# Side-chain replacements in a minibinder directed at the S4 domain of SVR1

The target was the S4 RNA-binding domain of SVR1, a putative chloroplastic ribosomal large subunit pseudouridine synthase from Arabidopsis thaliana.

Target sequence: QRLSKVLAAAGVASRRTSEELIFDGKVTVNGILCNTPQTRVDPSRDIIYVNGNRIPKKLPPKVYFALNKP

Starting minibinder, 92 residues: MRRYVKIIRIRSRNEKKLEEFFELMYDFFGKRLPVFKDGFWTVELPIILSNVSEKRAARIIRRVVDIYRKQIKEGLSKLGNDFELRISVRKQ

Co-folded model of the target and the binder:
């Protein structure tokens, strides 16, 4: 539920170290940088990166699309 | 609360490779599609910081830009070296 708890449960770091990662701006949720360890997330729906690494590390299927010019 | 937008601009002569890059980075960019404008494919990513001084906000912003530059350059290098990458941050 809380971002810091999700990171700790995923084995990224201890609960305290996970909070430090968040405070240092090393964590994004759905492409948005947040620095609040209490941020509510759903790890089954939300896309979480720590230092550029997807959490959990399981890769989703690729999504193919074409670039569109205005 | 301090709000910024990280603006990522990428250009290359090899547009097929750029398509592959944006497909690879789709989740990293929060499932945001790039928009072509002013000669660059552009993605804007929010930064929302609470309870931080201006000095600490600047430090966090510099660090996140460095992380994104590294990740983007690594992804683009797999596609060749003929790309131009510009990253900036705008306060909102």
């Amino acid at each position: 539920q809380r971002l810091s708890k999700v990171l700790a449960a995923a084995g990224v770091a201890s609960r305290r170290t996970s909070e430090e990662l968040i405070f240092d701006g090393k964590v994004t949720v759905n492409g948005i940088l947040c620095n609040t360890p209490q941020t509510r997330v759903d790890p089954s729906r939300d896309i979480i990166y720590v230092n550029g690494n997807r959490i959990p590390k399981k890769l989703p299927p690729k999504v193919y699309f074409a670039l569109n010019k205005p | 609360m301090r709000r910024y937008v990280k603006i990522i601009r990428i250009r290359s002569r090899n547009e097929k490779k750029l398509e592959e890059f944006f497909e690879l980075m789709y989740d990293f960019f929060g499932k945001r599609l790039p928009v072509f404008k002013d000669g660059f494919w552009t993605v804007e990513l929010p930064i929302i910081l609470s309870n931080v001084s201006e000095k600490r906000a600047a430090r966090i912003i510099r660090r996140v830009v460095d992380i994104y530059r590294k990740q983007i350059k690594e992804g683009l290098s797999k596609l060749g070296n003929d790309f131009e990458l510009r990253i900036s941050v705008r306060k909102q």

The site centered on a target loop running from Asn30 to Thr36, whose Leu33 exchanged backbone hydrogen bonds with the binder's third strand. The binder's second helix lay against target Asp24, Lys26, Leu33, Asn51 and Gly52, while its first helix met target Ile47, Tyr49, Arg54 and the segment around Phe65.

All structures and outcomes here reflect a prediction model's assessment, and none was measured in a laboratory. Each step made one replacement in the template, meaning the best binder design up to that point.

Step 1. The predicted effect of G30M on binding was strongly detrimental. Gly30, in a binder loop, had only grazed target Asn30 and Gly31, and with methionine there the binder could no longer be placed reliably on the target. Glycine may have been needed for its small size or its backbone flexibility, but without a dependable structure neither explanation could be checked. The template was kept.

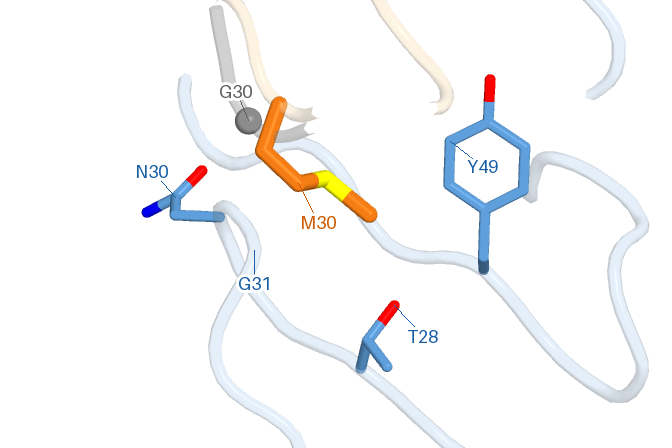
The G30M replacement, with the old residue in gray, the new side chain in orange, and target Thr28, Asn30, Gly31 and Tyr49 in blue. Each close-up shows one of several predicted models, with close polar atoms joined by dashes; a bond that most other predictions lack is treated as absent in the text.

Step 2. Per the model, R63N probably boosted affinity for the target by a large margin. Arg63, in the binder's second helix, had rested against target Lys26, bringing like charges together. Asn63 instead formed a hydrogen bond to the backbone of target Asp24. Relief of repulsion and the new bond could both have contributed, although their shares could not be separated. This variant became the template.

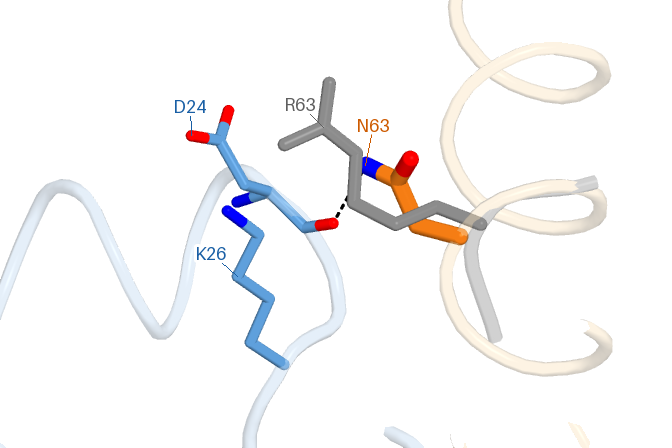
The R63N replacement with target Asp24 and Lys26.

Step 3. Taken on its own, F83Y appeared binding-neutral in the prediction. Neither phenylalanine nor tyrosine at this position in the binder's fourth strand made a persistent contact with the target, so the added hydroxyl presumably had nothing to engage across the interface. Phe83 was retained.

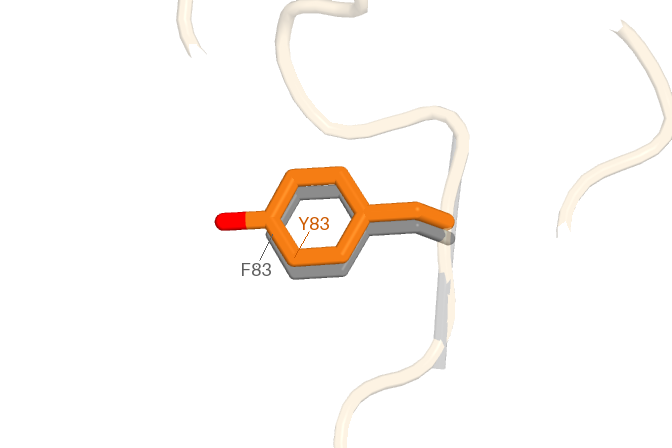
The F83Y replacement, with no target residue near enough to be drawn.

Step 4. After L49Q, the computed affinity for the target was lower. Leu49, in the binder's third strand, had packed against target Asn35, which glutamine scarcely reached. New contacts elsewhere, from binder Leu18 to target Leu67 and from binder Glu23 to target Val63, did not compensate. A longer, polar side chain may have been ill suited to this part of the pairing strand, and the replacement was set aside.

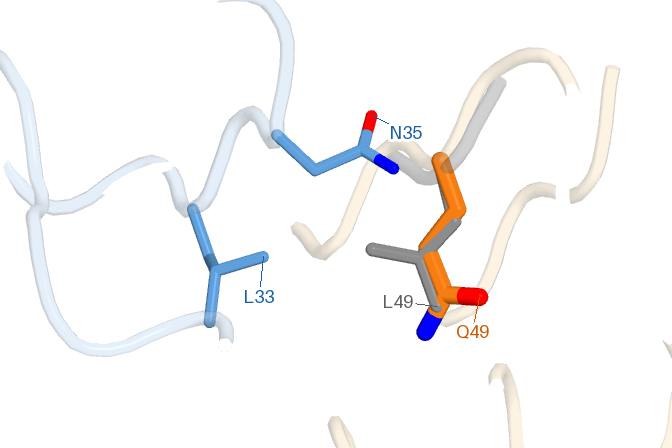
The L49Q replacement with target Leu33 and Asn35.

Step 5. V64N, compared with the template, was predicted to enhance affinity for the target. Val64, in the binder's second helix, had leaned on target Leu33. Asparagine preserved that contact and added a hydrogen bond to the backbone of target Gly25. This bond, which a valine side chain cannot make, was the likely source of the gain. The design carrying both Asn63 and Asn64 became the template.

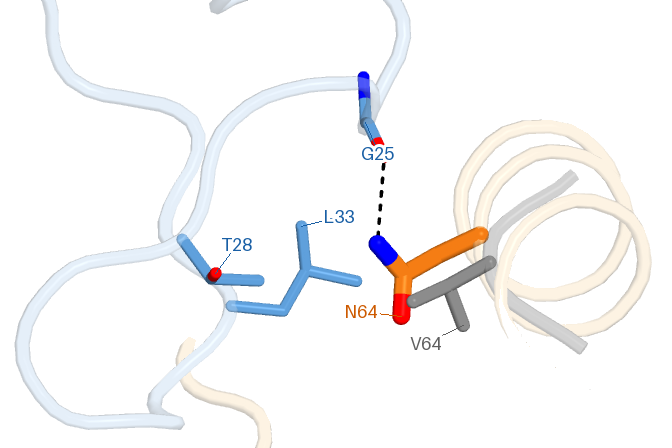
The V64N replacement with target Gly25, Thr28 and Leu33.

Step 6. The modelled effect of E23Q on binding was neutral. Glu23, in the binder's first helix, had lain against target Phe65, whereas the uncharged glutamine touched target Val63 and hydrogen-bonded to its backbone. Binder Tyr26 also lost its contact with target Phe65. Gains and losses may have balanced, and the template was unchanged.

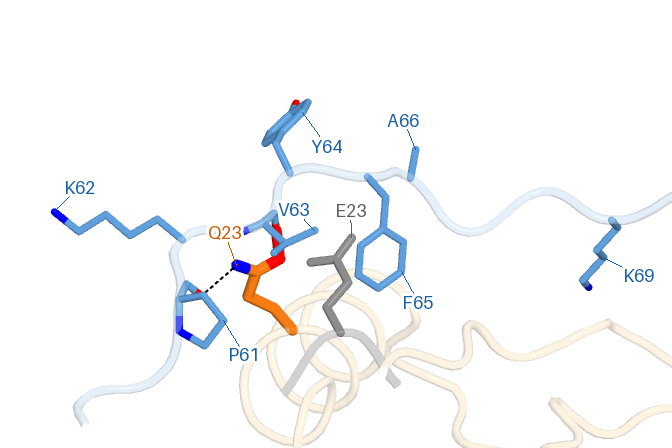
The E23Q replacement with target Pro61 through Ala66 and Lys69.

Step 7. According to the model, S50K probably did not alter affinity for the target. Ser50, in a binder loop, had formed a hydrogen bond to target Asn35 through its backbone, and lysine did the same, as might be expected of a main-chain interaction. The contact between binder Tyr26 and target Phe65 disappeared without evident cost. Ser50 stayed.

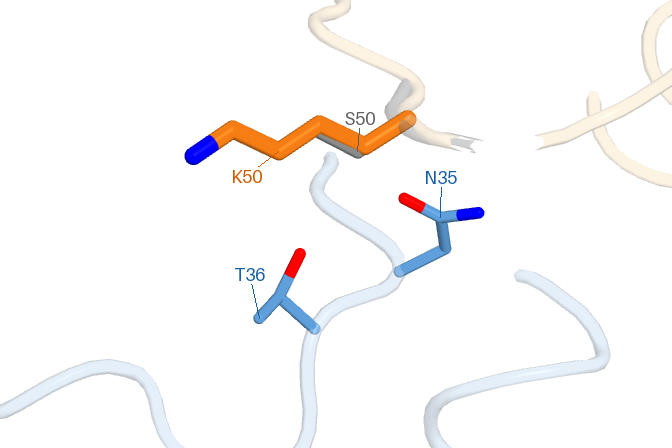
The S50K replacement with target Asn35 and Thr36.

Step 8. By itself, D27N appeared neutral for predicted binding. Asp27, in the binder's first helix, had formed a salt bridge with target Arg54 and touched target Ile47 and Tyr49. Asparagine kept only the Ile47 contact. The salt bridge therefore seemed to contribute little on balance, as often happens when water competes for both charges. The replacement was not adopted.

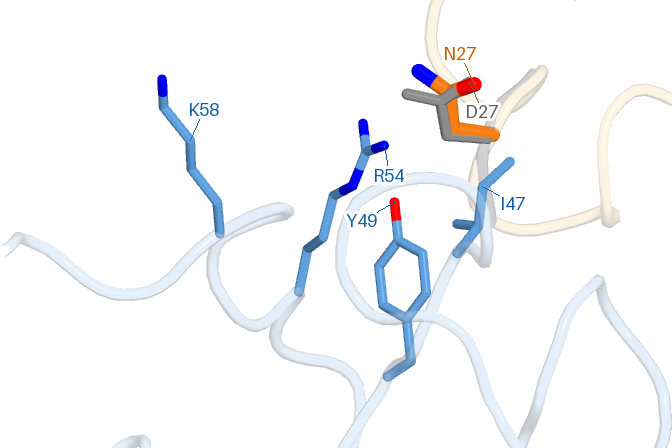
The D27N replacement with target Ile47, Tyr49, Arg54 and Lys58.

Step 9. After L49R, the expected affinity for the target was much lower. Arginine made only glancing contact with target Asn35, against which leucine had packed, and the backbone hydrogen bond between binder Pro46 and target Leu33 was lost. Binder Glu19 gained a hydrogen bond to the backbone of target Leu67, and binder Ile60 a contact with target Leu33, but these did not offset the decline. The long, charged side chain may have disturbed the strand pairing, which would explain why it fared worse than glutamine. Leu49 was retained.

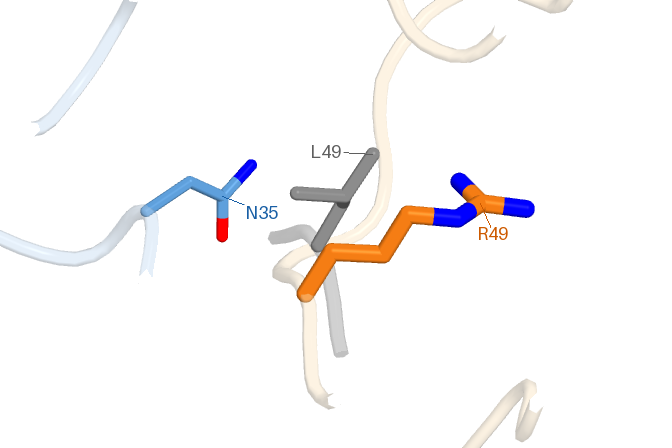
The L49R replacement with target Asn35.

Step 10. L45N, relative to the template, was predicted to preserve affinity for the target. Leu45, in the binder's third strand, had only brushed target Gly31, and asparagine settled more closely against it. The position thus accepted a small polar residue, but the closer approach brought no clear benefit, and the template stood.

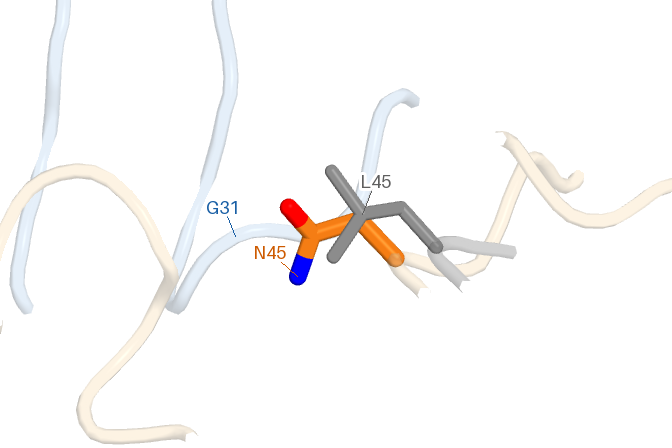
The L45N replacement with target Gly31.

Step 11. The computed effect of E19K on binding was neutral. In the template, Glu19 of the binder's first helix had no lasting target contact, while lysine reached target Leu67. Tolerance of a charge reversal suggested that this position had little electrostatic role in recognition. The replacement was not carried forward.

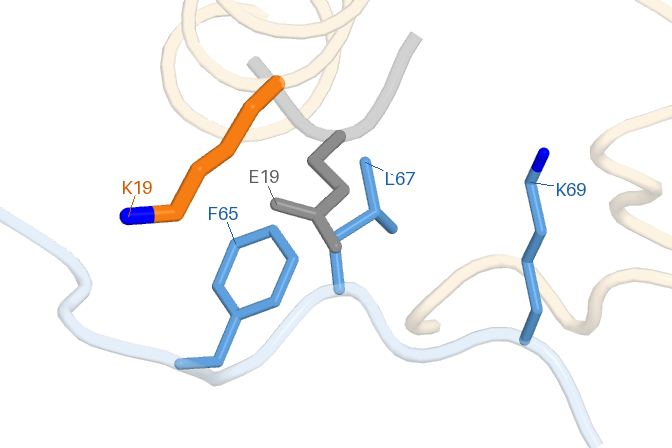
The E19K replacement with target Phe65, Leu67 and Lys69.

Step 12. Per the model, Q71T probably left affinity for the target unaltered. Gln71, in the binder's second helix, had rested on target Gly52, which the shorter threonine hardly reached, and binder Tyr26 again parted from target Phe65. Both contacts appeared dispensable. Gln71 remained in the template.

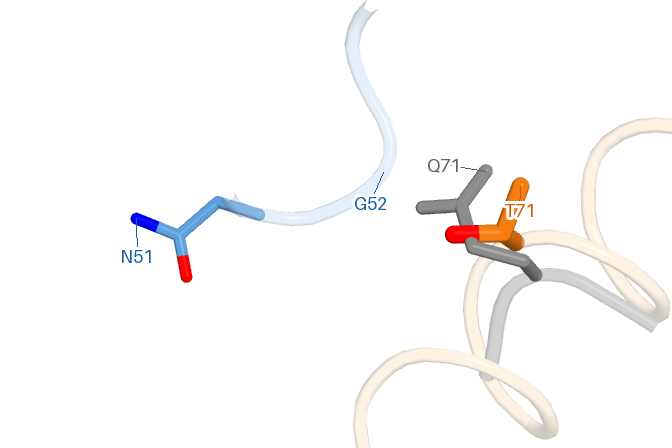
The Q71T replacement with target Asn51 and Gly52.

Step 13. Considered alone, E23Y appeared binding-neutral in the model. Tyrosine found no stable partner on the target, and the contacts that binder Glu23 and Tyr26 had made with target Phe65 were both lost. Placing an aromatic residue near a phenylalanine was evidently not enough to produce ring packing. The template was kept.

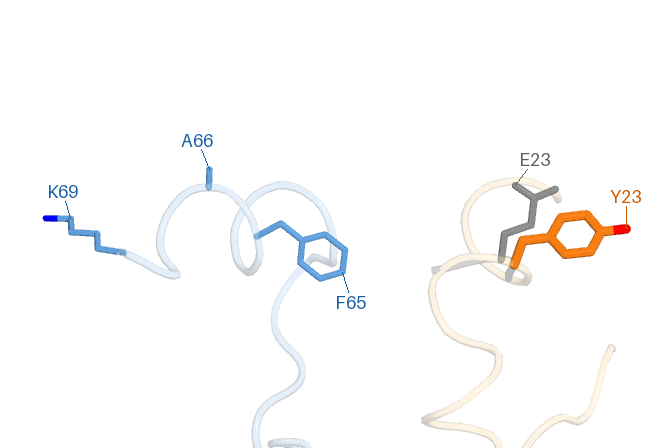
The E23Y replacement with target Phe65, Ala66 and Lys69.

Step 14. After Y26Q, the predicted affinity for the target was about the same. Tyr26, in the binder's first helix, had packed against target Phe65. Glutamine made no consistent contact, and binder Glu23 also lost touch with that ring. Removing the tyrosine thus supported the inference that the Phe65 patch contributed little. The replacement was not adopted.

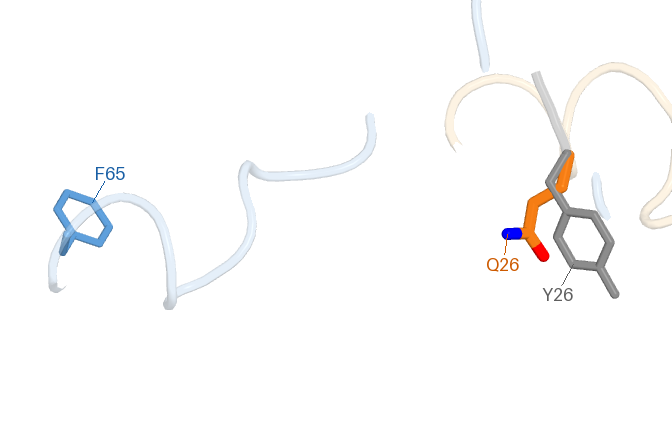
The Y26Q replacement with target Phe65.

Step 15. L49V, compared with the template, was predicted to maintain affinity for the target. Valine largely gave up the leucine's contact with target Asn35, and binder Tyr26 lost its contact with target Phe65. Since valine, glutamine and arginine all loosened the Asn35 contact, that loss alone could not explain steps 4 and 9. Binder position 49 more plausibly favored a compact, nonpolar side chain compatible with the strand. Leu49 stayed.

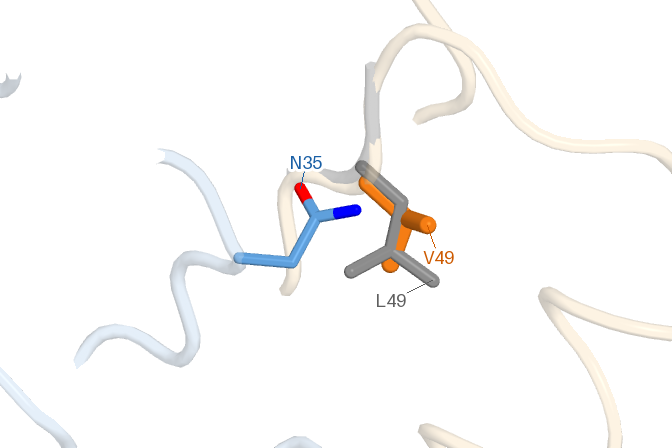
The L49V replacement with target Asn35.

Step 16. The effect of E23L on modelled binding was neutral. Leucine lay against target Phe65, as glutamate had. Acidic, amide, aromatic and aliphatic residues had now performed alike at binder position 23, which implied little chemical selectivity there. The template was unchanged.

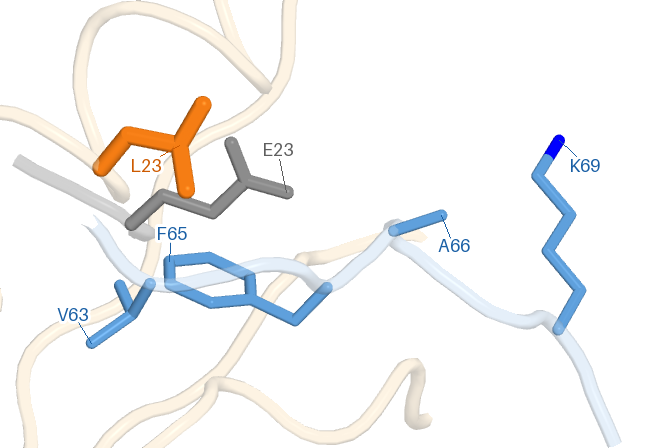
The E23L replacement with target Val63, Phe65, Ala66 and Lys69.

Step 17. In the model's estimate, I48T probably did not change affinity for the target. Ile48, in the binder's third strand, had packed against target Ile32 and shared a backbone hydrogen bond with target Leu33. Threonine lost the packing but kept the bond. Being β-branched like isoleucine, it may have preserved the strand geometry needed for pairing. Ile48 was retained.

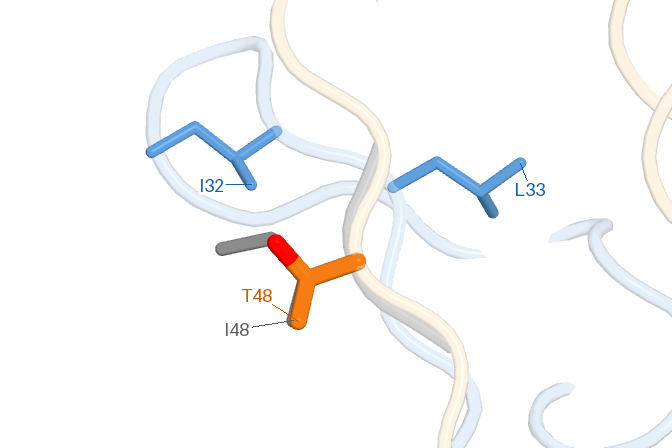
The I48T replacement with target Ile32 and Leu33.

The best design overall was the template established in step 5, which carried R63N and V64N. It ranked far above the starting design, and its interface was predicted with confidence.

Final sequence: MRRYVKIIRIRSRNEKKLEEFFELMYDFFGKRLPVFKDGFWTVELPIILSNVSEKRAARIIRNNVDIYRKQIKEGLSKLGNDFELRISVRKQ

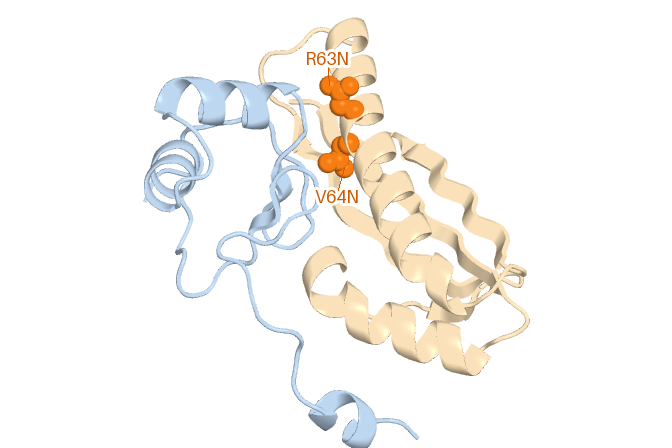
The whole final complex, with the target in pale blue, the binder in pale orange, and the side chains introduced by R63N and V64N as orange spheres.

The predictions favored a binder whose third strand paired with the target loop, through backbone hydrogen bonds from binder Pro46 and Ile48 to target Leu33, followed by one from binder Ser50 to target Asn35. In the second helix they favored short, neutral hydrogen-bonding side chains, with Asn63 and Asn64 engaging the backbone of target Asp24 and Gly25, respectively. Binder position 49 was best served by a nonpolar residue, either leucine or valine. Binder Phe28 and Ile47 also packed against target Tyr49 and Leu33, respectively, but were never varied, so their requirements remained unknown.

The features to avoid, according to the predictions, were a positive charge at binder position 63 beside target Lys26, a long polar or charged residue at position 49, and probably bulk in place of Gly30, although only methionine was tried there. Binder positions 19, 23, 26, 27, 45, 48, 50, 71 and 83 tolerated the single replacements examined, and neither the packing against target Phe65 nor the salt bridge to target Arg54 appeared essential to predicted binding.